# Mutating a minibinder against 7,8-dihydroneopterin aldolase

The surface this binder covers consists of one face of a helix, a nearby strand and the loops around them, together with the end of a second helix. It belongs to 7,8-dihydroneopterin aldolase from Actinomycetota, an enzyme of folate biosynthesis. The binder has 88 residues and meets the target through its helices 2 and 3.

Target sequence: MSGVADRIALTGLRARGFHGVFPEERRDGQDFVTDVVVHLDVAPAAATDDLSLTVNYAEVAGAVLEVVTGEPVDLIETVAERIARSVLDSQPVAAAVDVTVHKPGAPIEADFADVAVTVSRSRP

Starting binder: SGLSEEEIEAIIAELPEREAIAMRFLFGGMDKARKRIEQFRAGEVTAPQSESRLQYFEFLAAMMPPEYREEFERILEELRELLEEARR

Backbone model:
């Protein structure tokens, strides 16, 4: 509950990673697709046309790439959590962040198109 | 050969908070690229993992200010050459 109404979204960031519990995931890798929604008040940046008062999209993309292409972990919950922490640490204007990590190619003999997790985190 | 950890911290210490956060990301990425080379040579990571990791490093190198970019690109070229040799 951030108390802010505005948001900025990066949607559909695709990167290859080796996260997962199955041996083929660790061996072969797969694409992960990440969506990041940053909650903030955009009015100060909009009133002054000042980039320093809003989210740096490149830094957010870098945080996603760092985690997704980094040291393999078992759970996409962990991936999403680490991305959320990195965004909050690097984007002082962010009141909160939602991170969704998709595994569209998950090796599950399942009748669903996608596995995804959303983590929501805010400043204390 | 490149900037020492102490020199990097001194550069960052002189920057406003927003720029300091950005430069910490970029210098941290360059250090991770050097460590990836060491990890690959030590057999701790695979070539496919390192090829995937290049997506991150190349993204960061493109954002690096010009005065530091050549060093980052040299590190990435070394990594690319190692991965090319491993394919042979």
């Amino acid at each position: 509950m951030s108390g802010v109404a505005d948001r900025i979204a990066l949607t559909g960031l695709r990167a290859r990673g080796f996260h997962g519990v199955f041996p083929e995931e660790r061996r072969d890798g797969q694409d992960f697709v990440t969506d990041v929604v940053v909650h903030l008040d955009v009015a100060p940046a909009a009133a002054t046309d000042d980039l320093s008062l809003t989210v740096n999209y490149a830094e957010v993309a870098g945080a996603v790439l760092e985690v997704v292409t980094g040291e393999p972990v078992d759970l996409i919950e962990t991936v999403a959590e680490r991305i959320a922490r990195s965004v909050l640490d690097s984007q002082p204007v962010a009141a909160a962040v939602d991170v969704t990590v998709h595994k569209p190619g998950a090796p599950i003999e399942a009748d669903f198109a996608d596995v995804a997790v959303t983590v929501s985190r805010s400043r204390p | 050969s490149g900037l020492s950890e102490e020199e990097i911290e001194a550069i960052i210490a002189e920057l406003p908070e927003r720029e300091a956060i950005a430069m910490r990301f970029l210098f941290g990425g360059m250090d991770k690229a050097r460590k990836r080379i060491e990890q690959f040579r030590a057999g701790e990571v695979t070539a496919p993992q390192s090829e995937s990791r290049l997506q991150y490093f190349e993204f960061l190198a493109a954002m690096m200010p010009p005065e530091y970019r050549e060093e980052f690109e040299r590190i990435l070229e070394e990594l690319r050459e190692l991965l090319e040799e491993a394919r042979r």

All structures and outcomes here are computed, and none has been checked by experiment. Each candidate is built on the current lead, initially the starting binder, and compared with it. Mutations always refer to the binder.

## Candidate 1: M63L

M63, on helix 3, rests against target A58. M63L is predicted to improve binding, and it becomes the current lead.

Leucine keeps the A58 contact, while binder R53 loses touch with target G70. The contacts do not explain the gain, though a less flexible hydrophobic side chain may cost less to fix in place.

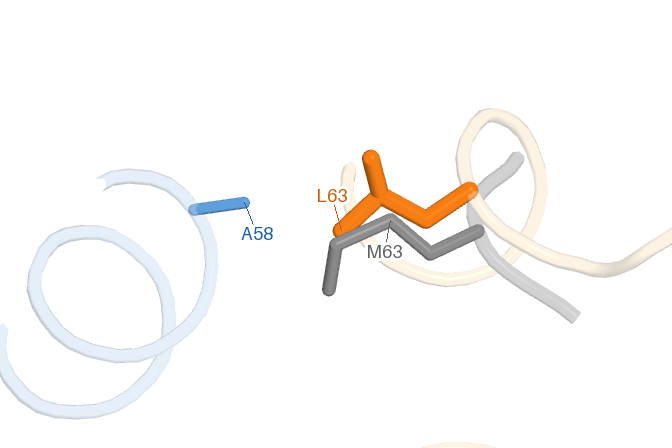
M63L beside target A58, with the old side chain in gray, the new one in orange and target residues in blue. The close-ups each come from a single predicted structure, whose polar contacts are dashed; the description keeps to bonds found in a majority of the models.

## Candidate 2: S52E

S52, on helix 3, lies against target R16 and hydrogen-bonds to its backbone. Should the binder carry S52E, its predicted affinity falls sharply.

The model finds no reliable placement for this variant. Glutamate might seem a natural partner for arginine, but serine's bond is to the main chain, and a charged group may be hard to accommodate so close to the strand.

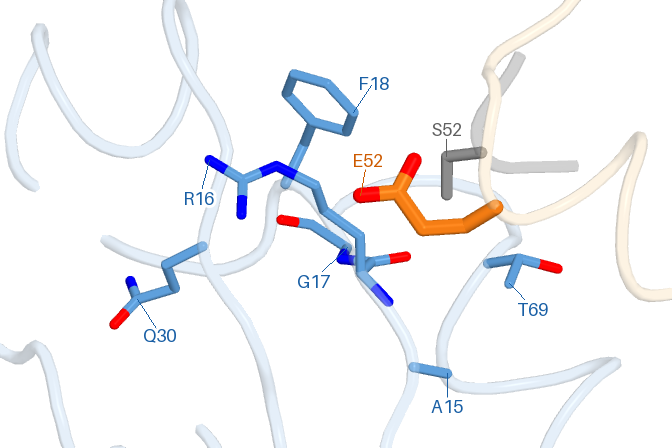
S52E overlaid on the lead's pose, with target R16, G17, F18 and T69.

## Candidate 3: Y56R

Y56, on helix 3, covers L65 and E66 of the target helix. Where Y56R is made, predicted affinity drops steeply.

The complex has no dependable pose. Arginine could in principle pair with E66, but it probably cannot replace a broad ring lying over the nonpolar L65.

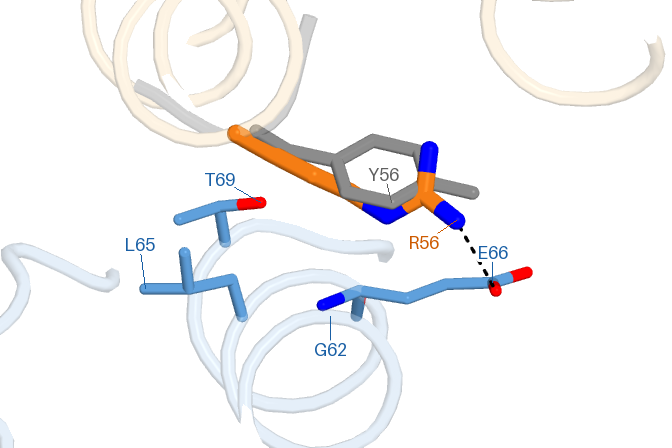
Y56R near target G62, L65, E66 and T69.

## Candidate 4: A22I

A22, on helix 2, only grazes target E59. Per the model, A22I probably impairs recognition of the target, so the lead is unchanged.

Isoleucine brushes target N56 and E59 without settling against either. The added hydrocarbon likely offers little to these polar neighbours.

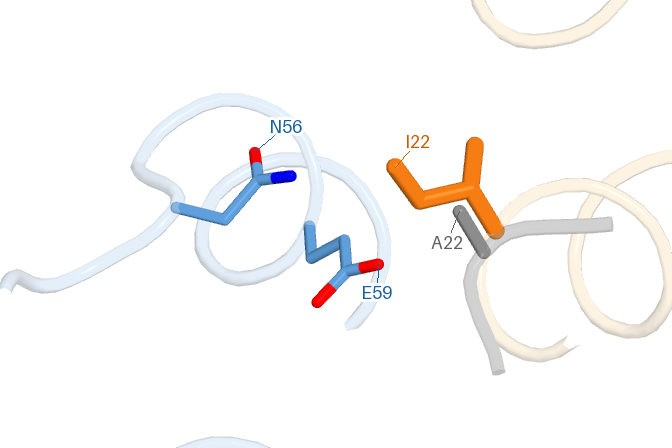
A22I beside target N56 and E59.

## Candidate 5: A22S

The same alanine, at the fringe of target E59, now becomes serine. In the A22S variant, the modelled association is stronger than in the current lead, and the mutation is carried forward.

S22 hydrogen-bonds to E59. Binder I21 also picks up contact with target S90, and binder R53 regains target G70. A small hydroxyl appears to give the carboxylate the partner that alanine and isoleucine cannot supply.

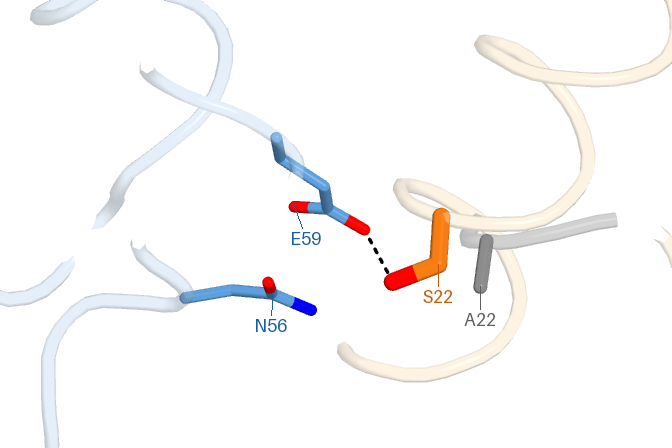
A22S beside target N56 and E59.

## Candidate 6: F25I+P48S

F25, on helix 2, lies across target E59, G62 and A63, while P48, on helix 3, touches target F18. The F25I+P48S variant brings no predicted gain or loss to speak of, and neither mutation is kept.

I25 only skims target E59 and S90, and S48 still meets F18. Unless the changes offset each other, neither the aromatic ring nor the proline seems essential.

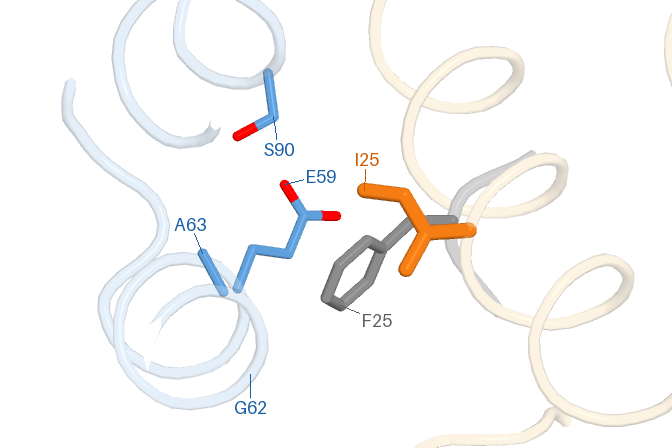
F25I among target E59, G62, A63 and S90.

## Candidate 7: F25L

Binder F25, spanning target E59, G62 and A63, is now changed on its own. F25L is expected to make little difference to binding, and the lead stays as it is.

Leucine holds on to E59 but leaves G62 and A63. This suggests that the ring's extra reach contributes little.

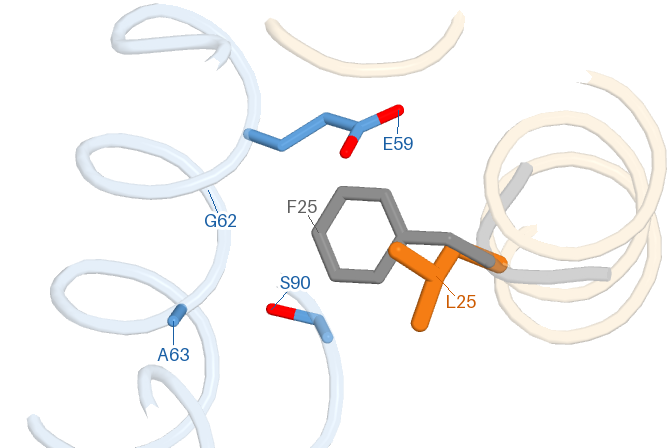
F25L among target E59, G62, A63 and S90.

## Candidate 8: S52N+R53Q

Binder S52 bonds to the backbone of target R16. Its neighbour R53 hydrogen-bonds to target T69 and the backbone of E66, and lies along T69 and G70. With S52N+R53Q, affinity is expected to fall a long way.

N52 preserves the bond to R16 and also touches target F18 and T69. Q53 still rests on T69 but loses arginine's hydrogen bonds. Binder P48 leaves target F18, and binder Q55 loses target L65 and the backbone of R14. The missing arginine bonds are a plausible cause, but the mutations are not separated here.

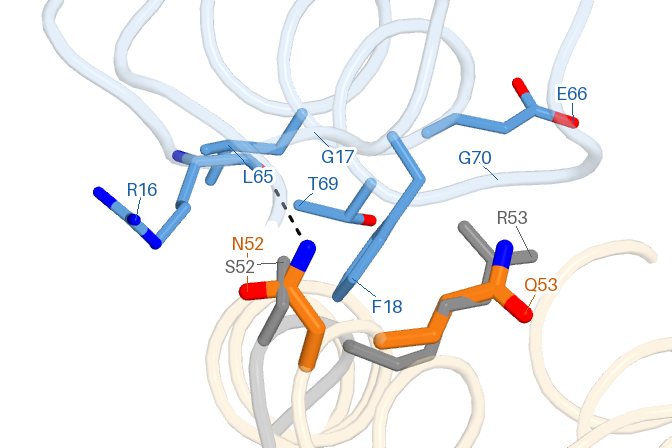
S52N+R53Q with target R16, F18, E66, T69 and G70.

## Candidate 9: F25I+F59V

Binder F25 covers target E59, G62 and A63, and F59, on helix 3, covers target A58, A61, G62 and L65. Where F25I+F59V is made, predicted affinity climbs, and the pair joins M63L and A22S in the current lead.

I25 now sits against target S90, and V59 touches only L65. Binder Y56 gains target G62 and binder L63 gains target E59, while binder R53 lets go of G70. Removing the bulky rings may let the helices settle closer to the target. F25I was roughly neutral alongside P48S, but F59V has not been tested alone, so the credit belongs to the pair.

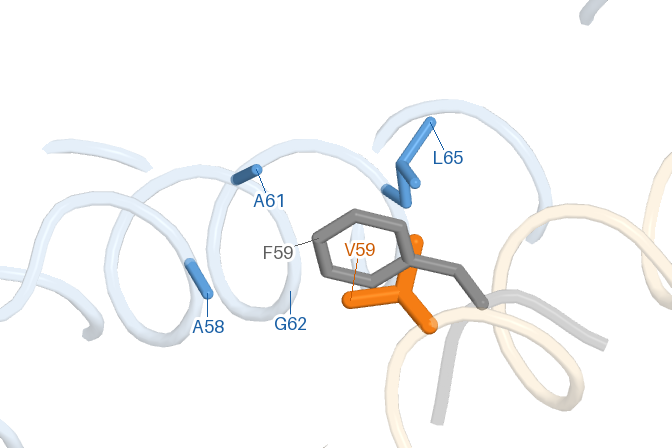
F59V near target A58, A61, G62 and L65.

## Candidate 10: Q55N+L63K

Q55, on helix 3, hydrogen-bonds to the backbone of target R14 and touches L65. Binder L63 rests on target A58 and E59. Per the model, Q55N+L63K severely impairs recognition.

N55 makes no lasting contact, and K63 keeps A58 without pairing with E59. Binder I25 loses target S90, and binder Y56 loses G62. Asparagine may lack the reach or nonpolar surface for its site, and lysine may suit A58 poorly. Either could account for the loss.

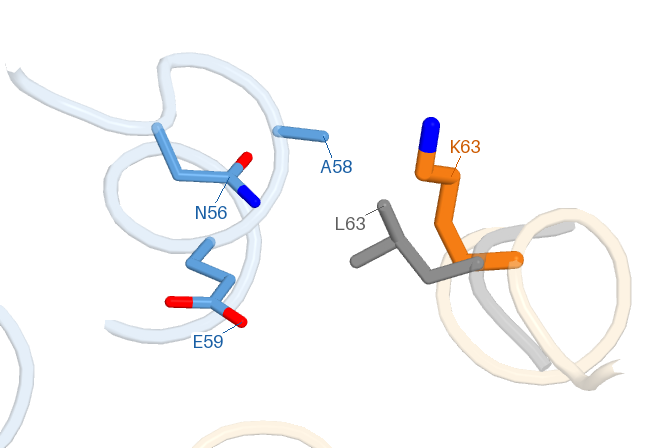
L63K beside target N56, A58 and E59.

## Candidate 11: S52W

Binder S52, bonded to the backbone of target R16, is exchanged for the largest aromatic residue. In the S52W variant, predicted binding is weaker than in the current lead, which is retained.

Tryptophan spreads over target R16, F18 and G29, but the backbone hydrogen bond disappears. The wider contact apparently does not repay that loss. Still, the setback is milder than with glutamate, so size alone does not seem to govern this position.

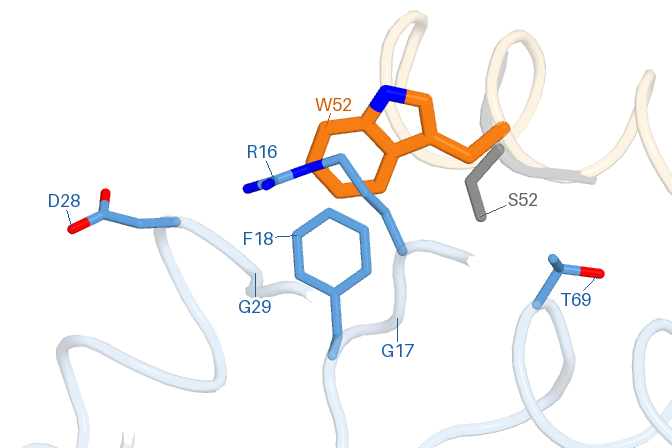
S52W with target R16, G17, F18, D28, G29 and T69.

## Candidate 12: R53N

Binder R53 lies against target T69 and hydrogen-bonds to it and to the backbone of E66. The R53N variant is one to drop, as it is predicted to bind far worse.

No convincing pose emerges. Asparagine is probably too short to bridge these groups at the end of the target helix. Because it stands alone, this mutation shows how much the predicted complex depends on position 53.

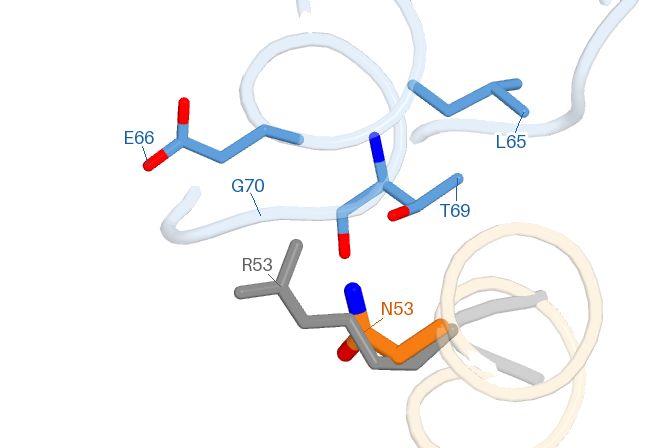
R53N overlaid on the lead's pose, with target L65, E66, T69 and G70.

## Candidate 13: Q55Y+Y56K

Binder Q55 contacts target L65 and the R14 backbone, and binder Y56 lies over target G62, L65 and E66. Q55Y+Y56K is predicted to do serious harm to binding.

The model cannot dock the variant with confidence. The result resembles Y56R, again suggesting that a flexible cation cannot stand in for the ring, although tyrosine at 55 may share the blame.

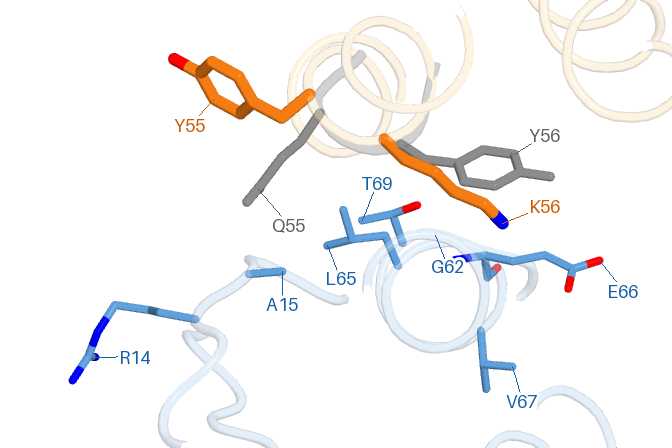
Q55Y+Y56K overlaid on the lead's pose, with target R14, A15, G62, L65 and E66.

## Candidate 14: Q55V

Binder Q55, with its bond to the target R14 backbone and its contact with L65, is now changed alone. Should the binder carry Q55V, its computed affinity holds about steady. The lead keeps glutamine.

Valine gives up the hydrogen bond but stays against L65. The bond therefore looks dispensable, at least when the replacement still provides nonpolar contact.

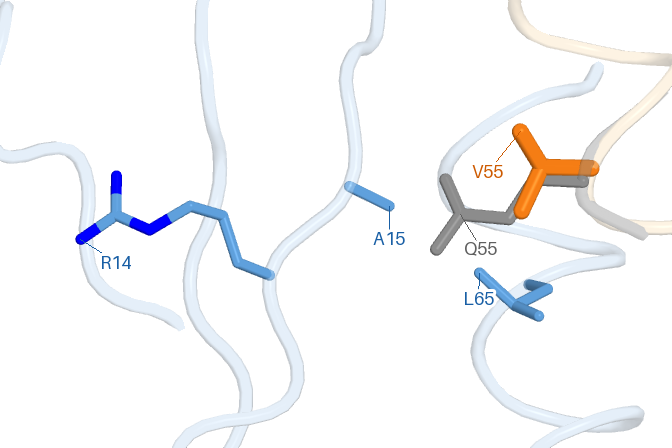
Q55V beside target R14, A15 and L65.

## Candidate 15: Q49K

Q49, on helix 3, leans on F18 in a target loop. Where Q49K is made, predicted affinity plunges.

The variant has no trustworthy pose. A positive charge may be unwelcome near target R16, but the modest original contact does not explain so large an effect.

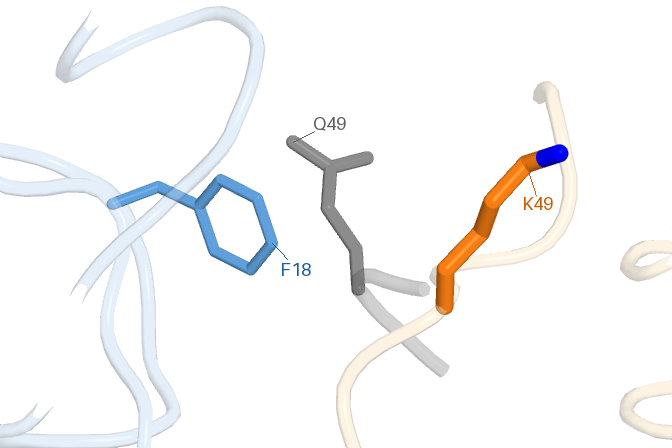
Q49K overlaid on the lead's pose, with target F18.

## Candidate 16: S52K

Binder S52, which touches target R16 and bonds to its backbone, becomes lysine. Per the model, S52K probably impairs recognition to a large degree.

Its placement on the target is unresolved. Glutamate and lysine both cost the pose, whereas the variants with neutral asparagine or tryptophan keep one. The site likely resists charge of either sign.

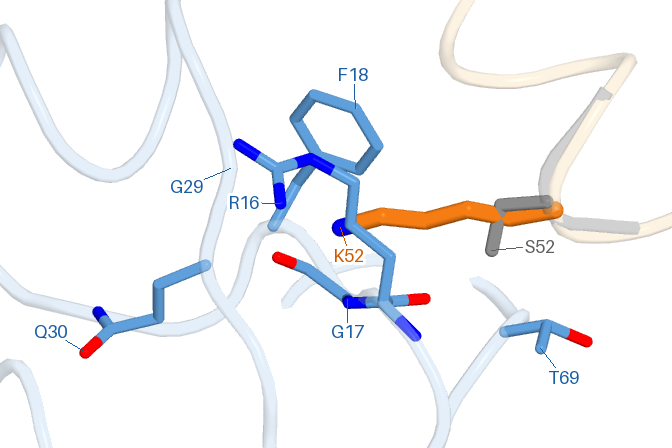
S52K overlaid on the lead's pose, with target R16, G17, F18, Q30 and T69.

## Candidate 17: S22A+R53Q

Binder S22 hydrogen-bonds to target E59, and binder R53 to target T69 and the E66 backbone. In the S22A+R53Q variant, the modelled association is much weaker than in the current lead.

No stable docking is predicted. Earlier leads held a pose with alanine at 22, which makes R53Q the stronger suspect, though undoing the favorable serine may add to the damage.

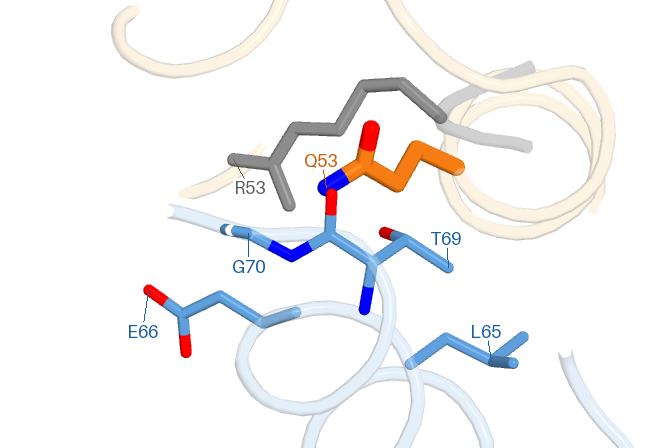
R53Q overlaid on the lead's pose, with target L65, E66, T69 and G70.

## Candidate 18: R18H+R53Q

R18, on helix 2, hydrogen-bonds to target Q91 and the backbone of T54, and rests on P92. Binder R53 engages target E66 and T69. The R18H+R53Q variant is predicted to bind far worse and is set aside.

Again the pose is uncertain. Histidine may be too short to link the target loops as arginine does. However, every variant lacking R53 fares badly, so the separate cost of R18H is unknown.

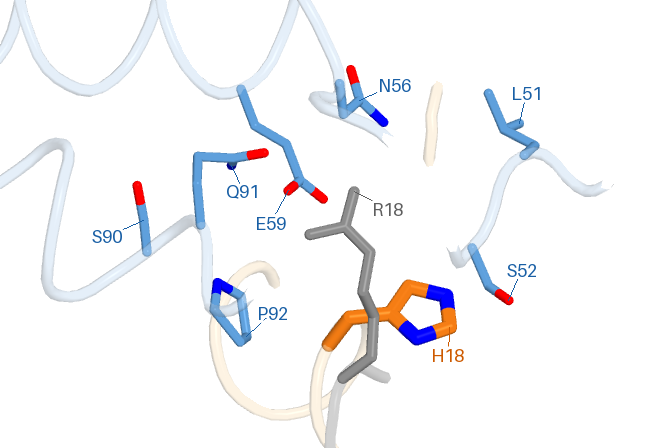
R18H overlaid on the lead's pose, with target L51, N56, Q91 and P92.

## What this target wants

The best design overall is candidate 9, which carries A22S+F25I+F59V+M63L. Its interface is modelled with confidence, and it is predicted to bind far better than the starting binder.

Final binder: SGLSEEEIEAIIAELPEREAISMRILFGGMDKARKRIEQFRAGEVTAPQSESRLQYFEVLAALMPPEYREEFERILEELRELLEEARR

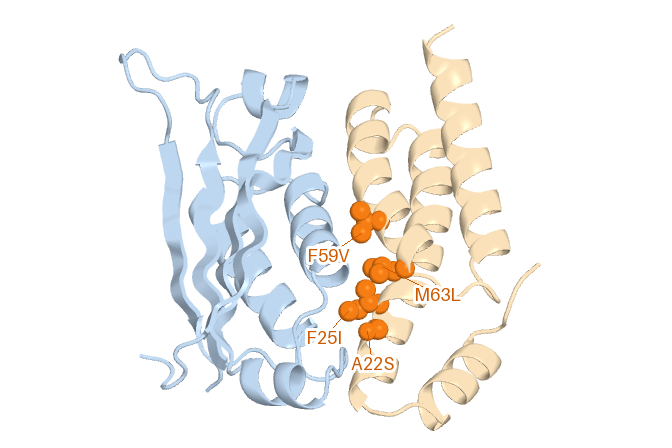
The final complex, with the target in pale blue, the binder in pale orange and side chains that differ from the start as orange spheres.

The predictions place the heart of the interface on binder helix 3. They favor a small, neutral hydrogen-bonding residue at 52 for the target R16 backbone, arginine at 53 for target E66 and T69, and tyrosine at 56 over target G62, L65 and E66. Glutamine at 49, against target F18, is preferred to lysine. Position 55 accepts glutamine or valine against target L65, and leucine at 63 suits target A58.

On helix 2, the predictions favor serine at 22 as a partner for target E59. Position 25 accepts several hydrophobic residues, and isoleucine there does best together with valine at 59. Binder R18 bonds to the target loops at T54 and Q91, I21 rests on target S90 and P92, and K32 forms a salt bridge with target E66, but none of these is tested alone.

The predictions argue against charge or a large ring at 52, a shorter side chain at 53, positive charge at 49 or 56, and a bulky hydrophobic residue at 22. Adding a charge simply because the opposite one lies nearby is not rewarded in these candidates. The model favors keeping the backbone hydrogen bonds from 52 and 53 and the ring at 56, with compact side chains fitted around them.